The target is an ORF6N domain-containing protein from Enterobacterales.

Target sequence: MPVLEWLGVRVVTTETLARGYGTETIRIRQNHHENKVRFVEGKHFFKVIGDELKNLRVALNYSQNPVSPKARSLILWTERGAARHAKMLETDQ

Starting antibody Fv, numbered sequentially along each chain: VH: QVQLVQSGAEVKKPGASVKVSCKASGYTFTDHYMHWVRQAPGQRLEWMGDIDPDDGVIGYNQKFKGRVTITRDTSASTAYMELSSLRSEDTAVYYCARGDNVYFYSWGQGTLVTVSS VL: DIVMTQSPLSLPVTPGEPASISCRSRQSDPYDDPFATYAWYLQKPGQSPQLLIYKLSNRFSGVPDRFSGSGSGTDFTLKISRVEAEDVGVYYCFQSDNDTLTFGGGTKLEIK

This is the structural model for those sequences.
């Protein structure tokens, strides 16, 4: 199965992360927003915008992570970021 | 050397439509987004929408819901913005701007559209 | 929707002195764009706008290094270390989210 990478790091979209945890994307976005200091760019996630996002779309489709052609930014979660979300969502019960 | 040359000023009555053109030169037209931004007298800049000339994908500001139409003609390196059902509050300078899907790197000279009864 | 509030609205400055312009972003739904991106534009008298700062703090090509941008959370600032006469005009902060692009109300910088 093709893997999405960014800067040599395996990453997933918010949609894929939500599906993997059986939750809605809004829950992932809420958790990130409420706990901003616990999520570090470059470690837990990357933000891709502008021409970099446009250039990434081929890889996104190939890895089965399609993103709207109208999207202006994309958050890509690393394994560390994904694990942090899972831990926090468990304690929410 | 990048140039965006817009069509001339227009005077319109309420209820009419206006179509502003933006002819691009000095770069490959399909490589960059084209945005439309307006500025009413004494007011802030207001983004209206954009188009990726490569694939024709369009984003609109919901404020203009159904009144704005953005198109392009790649053979003429020209983008167009049409605003229908004009009202007096649509009196503004209308700019085209070249950029990526976020930032505006170069701007046309602006087109004054005056809507008066 | 995004509301962008700039201060001050008018900024008279003596040439050679520093200037600082603030912008605050408010979102009606704070979860729609977990990371907004920010810019500053300048509109000199009688001219089209021009990009000064993108991605919060990066100077666009040809912009003098006396201009700098910074910010934290929803508050961000444009600083001019030493104002020159050519810097007069209206400065607009700018934010992108996934759906729309929004400008602030503007700050008119004037020489006093």
């Amino acid at each position: 199965m093709p893997v999405l990478e960014w800067l040599g790091v395996r990453v997933v979209t918010t949609e894929t992360l939500a599906r993997g945890y059986g939750t809605e994307t809004i829950r992932i976005r809420q958790n990130h927003h409420e706990n901003k200091v616990r999520f570090v760019e470059g470690k837990h996630f990357f933000k891709v915008i502008g021409d970099e996002l446009k250039n990434l779309r081929v890889a996104l489709n190939y890895s089965q992570n399609p993103v709207s052609p109208k999207a202006r930014s994309l958050i890509l979660w690393t394994e560390r970021g994904a694990a942090r979300h899972a831990k926090m969502l468990e304690t929410d019960q | 050397q990048v140039q965006l040359v817009q069509s001339g000023a227009e005077v319109k009555k309420p209820g009419a439509s206006v179509k502003v053109s933006c002819k691009a030169s000095g770069y490959t037209f399909t490589d960059h987004y084209m945005h439309w931004v307006r500025q009413a007298p004494g007011q802030r800049l207001e983004w209206m929408g954009d188009i990726d000339p490569d694939d024709g994908v369009i984003g609109y500001n919901q404020k203009f819901k159904g009144r704005v139409t953005i198109t392009r003609d790649t053979s003429a390196s020209t983008a167009y913005m049409e605003l229908s059902s004009l009202r007096s509050e649509d009196t503004a300078v209308y700019y085209c701007a070249r950029g990526d899907n976020v930032y505006f790197y170069s701007w046309g000279q602006g087109t004054l559209v005056t809507v008066s009864s | 929707d995004i509301v962008m509030t700039q201060s001050p609205l008018s900024l008279p400055v003596t040439p050679g002195e520093p200037a600082s312009i603030s912008c605050r972003s408010r979102q009606s739904d704070p979860y729609d764009d977990p990371f907004a991106t920010y810019a500053w534009y300048l509109q000199k008298p009688g001219q089209s706008p021009q990009l000064l700062i993108y991605k919060l703090s990066n100077r666009f090509s040809g912009v003098p290094d006396r201009f700098s941008g910074s910010g934290s959370g929803t508050d961000f600032t444009l600083k001019i270390s030493r104002v020159e006469a050519e810097d007069v005009g209206v400065y607009y902060c700018f934010q992108s989210d996934n759906d729309t692009l929004t400008f602030g109300g503007g700050t008119k910088l004037e020489i006093k």

All structures and binding effects here were computed, not measured in a laboratory.

## Round 1: heavy D52E + I58L + N101I, light Y31R

Heavy D52 formed a salt bridge with target K54, heavy I58 and N101 hydrogen-bonded along target K70–R72, and light Y31 rested against target I26, Q30 and H33. Upon mutation, the complex was predicted to form far less readily. No reliable pose emerged to single out a cause.

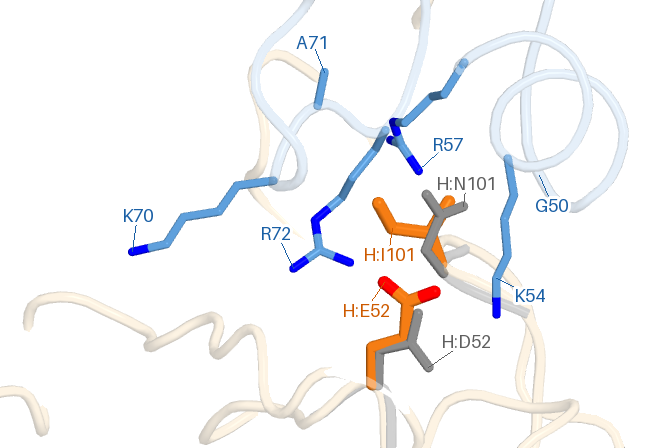
Heavy N101I + D52E overlaid on the earlier pose near target K54, A71 and R72, with old side chains gray, new ones orange and target residues blue. Throughout, dashed lines are the polar contacts of just the one model drawn; a bond that most other predictions lack is treated as absent in the text.

## Round 2: light P30S

Light P30, in CDR-L1, only grazed target H33. Serine was a predicted loss for binding, and the antibody could not be placed with confidence. Proline's rigid ring may have helped shape the loop.

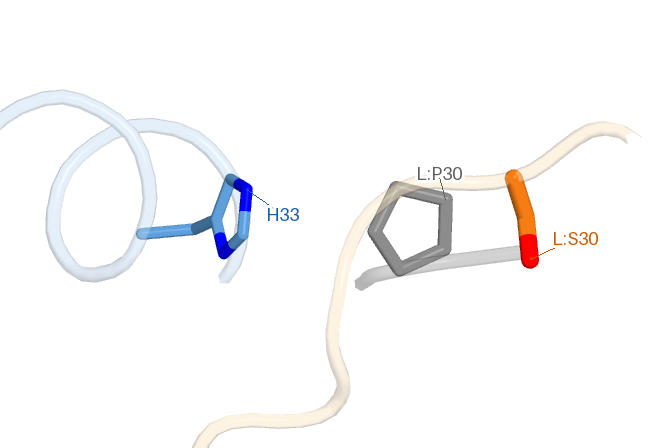
Light P30S overlaid on the earlier pose beside target H33.

## Round 3: heavy I58T, light D33E

Heavy I58 made a backbone hydrogen bond to target K70, while light D33 had no steady partner. With these mutations, the binder was expected to bind about as tightly, and neither was kept. Light E33 gained a salt bridge to target K36, possibly offset by the loss of the K70 bond and of light N98's hydrogen bond to target S73.

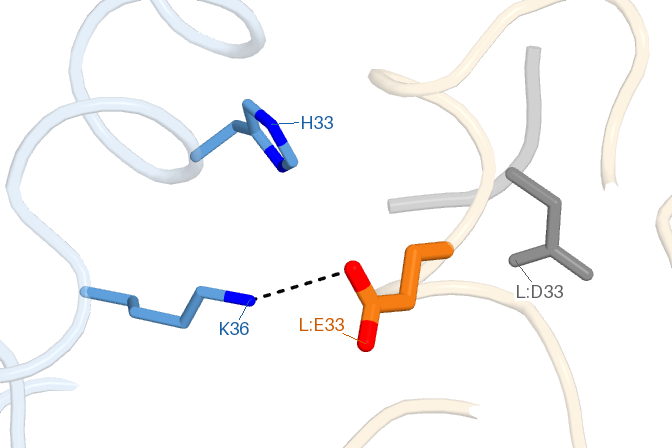
Light D33E near target H33 and K36, with the old binder overlaid on the new pose.

## Round 4: light N98F

Light N98, in CDR-L3, hydrogen-bonded to target R72 and S73. In the prediction, phenylalanine seemed to hurt binding. It lay against target A71 and bonded backbone to backbone with R72, but its ring probably could not replace the amide's hydrogen bonds.

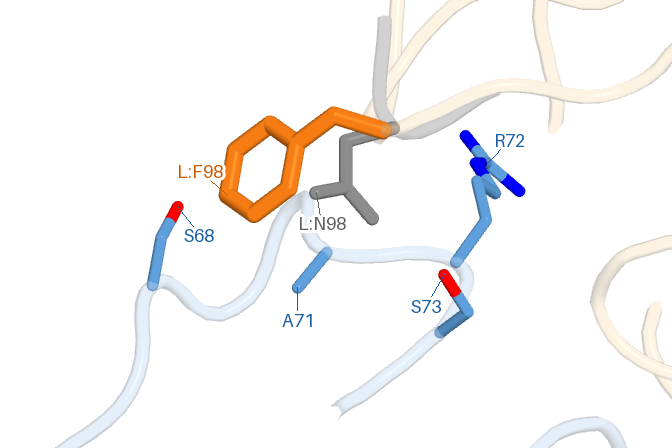
Light N98F beside target A71, R72 and S73.

## Round 5: heavy I58Y + D100G, light P30S + Y31S

Heavy I58 bonded to target K70, and heavy D100 touched target G50 near the like-charged D51. Light P30 and Y31 met the target helix around H33. This variant was predicted to engage far less strongly than the best design so far, still the starting one. Its pose was uncertain, though light P30S, unfavorable alone, may have contributed.

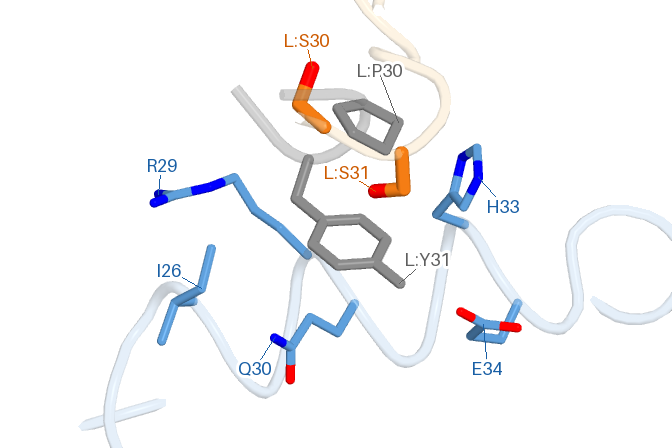
Light P30S + Y31S overlaid on the earlier pose near target I26, Q30 and H33.

## Round 6: heavy Y33D, light Y31F + P34E + A36P

Heavy Y33 brushed target K54 and P69. Light Y31 lay on the target helix, light P34 touched target H32 and I75, and light A36's backbone bonded to target K47. Against the best design so far, predicted binding was weaker. Light F31 and P36 preserved their contacts, and light E34 paired with target R29, but contact with target H32 and light N98's bond to target S73 disappeared. No single mutation could be blamed.

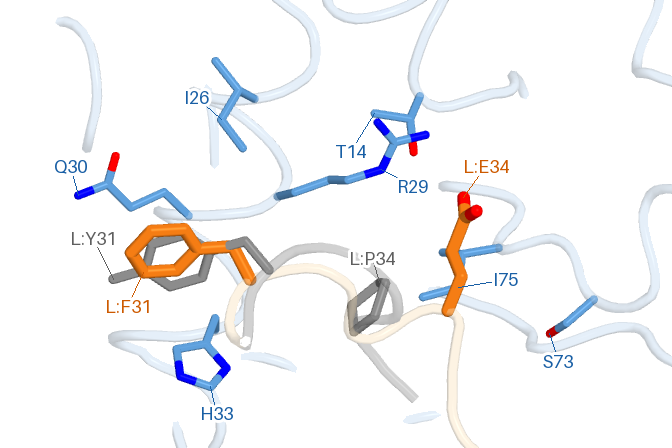
Light Y31F + P34E near target I26, R29, H33 and I75.

## Round 7: light F35L

Light F35 leaned on target I75. Upon mutation to leucine, the modelled complex formed more readily, and this became the best design so far. Light L35 nestled against target S73, L74 and I75, with a backbone hydrogen bond to S73, although light N98 lost a bond there. Light D29 and D32 gained salt bridges to target R29, suggesting that removing the bulky ring let the loop settle differently.

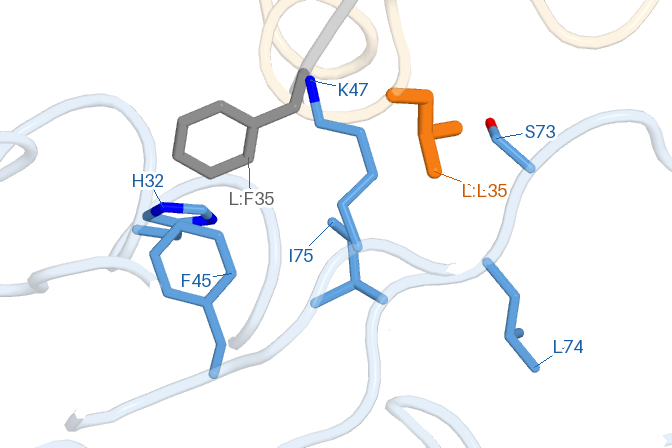
Light F35L beside target S73, L74 and I75.

## Round 8: heavy D52T, light P34R + K55M + L101R

Heavy D52 and light K55 formed salt bridges with target K54 and E52, respectively. Light P34 contacted target H32 and K47, and light L101 skimmed target R72. The combination was a large predicted loss for binding, with no dependable pose. Removing charge pairs while adding arginines near a basic surface was a plausible cause.

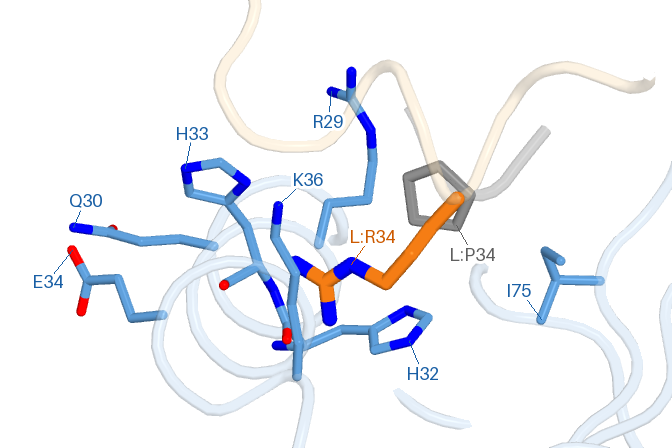
Light P34R overlaid on the earlier pose near target R29, H32 and K36.

## Round 9: heavy N101S, light Y31L

Heavy N101, in CDR-H3, hydrogen-bonded to target A71 and R72, while light Y31 covered target I26, R29, Q30 and H33. With these mutations, the binder was expected to bind more tightly, and both were kept. Heavy S101 retained only its backbone bond to target R72, and light L31 let go of target I26. The smaller side chains perhaps eased the fit nearby, since light N98 gained a backbone bond to target R72.

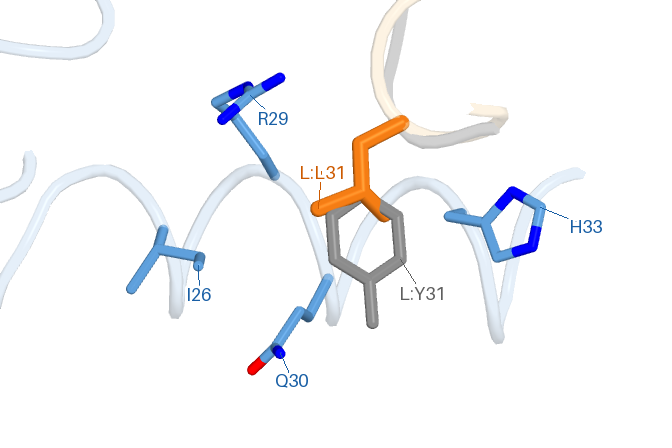
Light Y31L near target I26, R29, Q30 and H33.

## Round 10: light D33E + P34L + L35D + T37E

Light D33 lacked a steady partner, and light P34 contacted target H32, K47 and I75. Light L35 lay along target S73–I75, and light T37 touched target I49. The set seemed to help predicted binding and was carried forward.

Light E33, D35 and E37 formed salt bridges with target K36, R29 and K47, respectively, though light D29 lost its own to R29. Light L34 settled against the target helix, where light P30 and L31 added backbone hydrogen bonds. Matching acidic side chains to this basic surface probably helped, but no mutation could take sole credit.

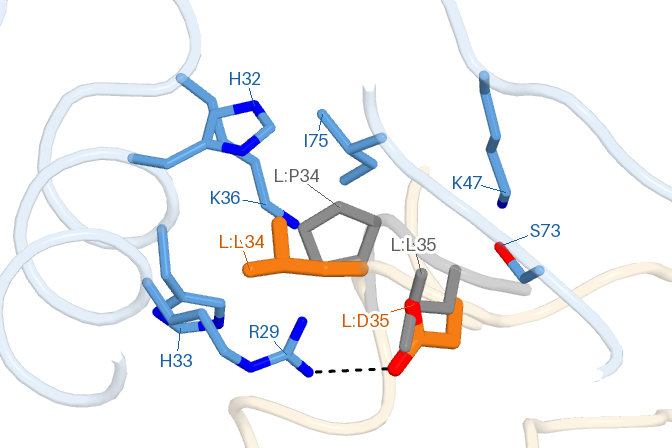
Light P34L + L35D near target R29, H32, H33 and S73.

## Round 11: light E37Q + D97E

Light E37 paired with target K47, while light D97 grazed target R72. This variant was predicted to engage less strongly than the best design so far. Neutral light Q37 still touched target I49 but lacked the salt bridge, and light N98 lost its bonds to the target backbone at R72 and S73. Either loss could have mattered.

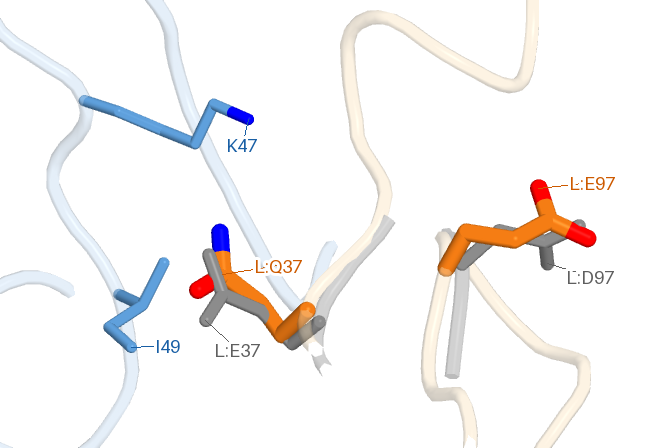
Light E37Q + D97E with target K47 and I49.

## Round 12: heavy D100E, light D35V

Heavy D100 sat on target G50 near D51, and light D35 paired with target R29. Compared with the best design so far, computed binding was far weaker. Light V35 lost the salt bridge, and its neighbors lost backbone bonds to target R29 and K47. The longer heavy E100 pressed against target D51, possibly adding repulsion.

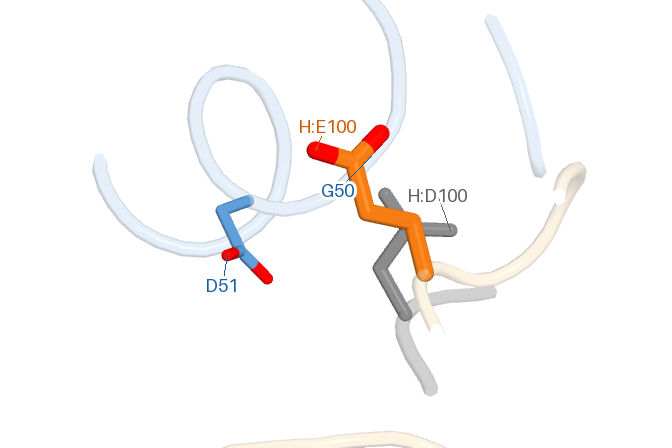
Heavy D100E beside target G50 and D51.

## Round 13: heavy D55N + G56N

Neither CDR-H2 residue had a lasting target contact. Upon mutation, the complex was predicted to form about as readily, and the pair was not kept. Neither asparagine found a partner, which likely explained the result.

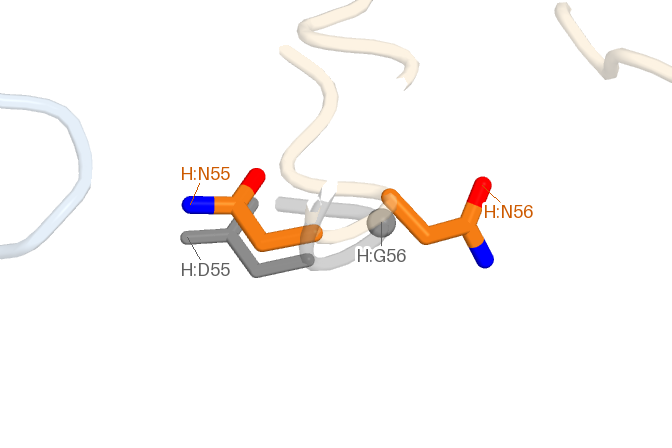
Heavy D55N + G56N, with no target residue close enough to draw.

## Round 14: heavy D54A + S101D, light E37D + D99E

Heavy D54 brushed target K54, and light E37 paired with target K47. Heavy S101's backbone bonded to target R72, which light D99 only skimmed. Together, the mutations were a large loss for modelled binding. Light D37 lacked the salt bridge, probably because aspartate was too short. Heavy D101 kept its backbone bond, but light N98 and L101 lost contacts with target R72, so the damage may have been shared.

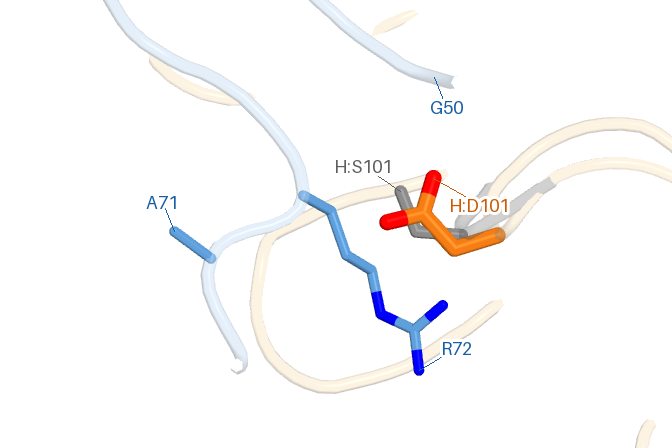
Heavy S101D near target G50, A71 and R72.

## Round 15: heavy G56N, light T100S

Neither residue touched the target consistently. With these mutations, the binder was expected to bind about as tightly, so the best design so far stood. The replacements made no steady contacts either.

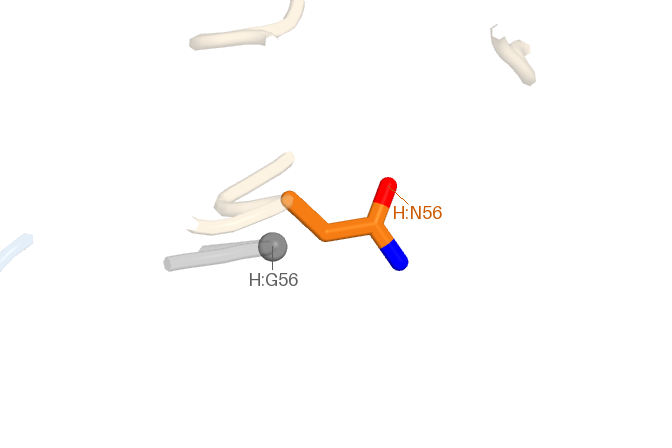
Heavy G56N, with no target residue within drawing range.

## Round 16: light D35F

Light D35 paired with target R29 and touched S73. Restoring phenylalanine seemed to hurt predicted binding. The ring contacted both residues, but the salt bridge vanished, as did light L31's backbone bond to target R29. In this version of the loop, charge apparently mattered more than bulk.

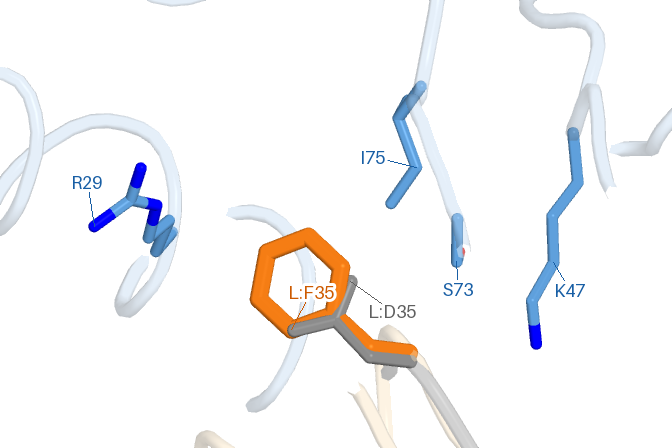
Light D35F near target R29, K47, S73 and I75.

## What the predictions favored

The best design overall came from round 10 and was predicted to bind far better than the start. It carried heavy N101S and light Y31L + D33E + P34L + F35D + T37E.

Final sequence: VH: QVQLVQSGAEVKKPGASVKVSCKASGYTFTDHYMHWVRQAPGQRLEWMGDIDPDDGVIGYNQKFKGRVTITRDTSASTAYMELSSLRSEDTAVYYCARGDSVYFYSWGQGTLVTVSS VL: DIVMTQSPLSLPVTPGEPASISCRSRQSDPLDELDAEYAWYLQKPGQSPQLLIYKLSNRFSGVPDRFSGSGSGTDFTLKISRVEAEDVGVYYCFQSDNDTLTFGGGTKLEIK

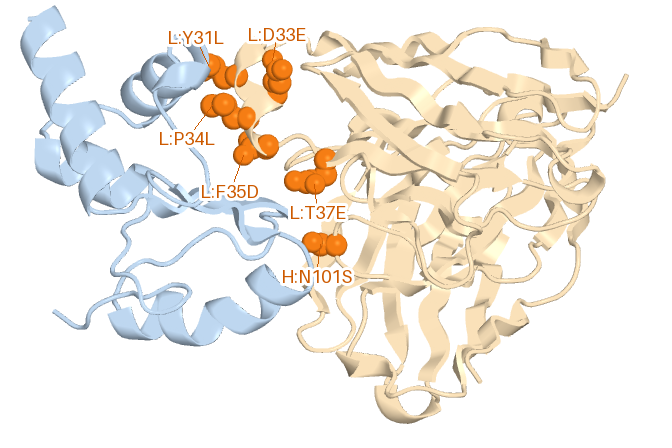
The final complex, with the target pale blue, the binder pale orange and side chains changed from the start as orange spheres.

The predictions favored an acidic CDR-L1 facing the target's basic residues. The clearest case was aspartate at light 35 for target R29. Glutamate at light 37 had the charge and reach for target K47, while glutamate at light 33 paired with target K36, though its separate benefit was not shown. Leucines at light 31 and 34 supplied nonpolar contact with the target helix.

Target R72 was the other hub, held by heavy W47, the acidic heavy D50, the backbone of heavy S101, and light N98 and L101. Heavy D52 supplied an acid for target K54, and heavy V57 covered target P69 and K70.

The predictions disfavored serine in place of light P30 and phenylalanine at light 35 or 98. Less directly, combined mutations argued against shortening or neutralizing light E37, lengthening heavy D100 toward target D51, and bringing arginines up to this already positive surface.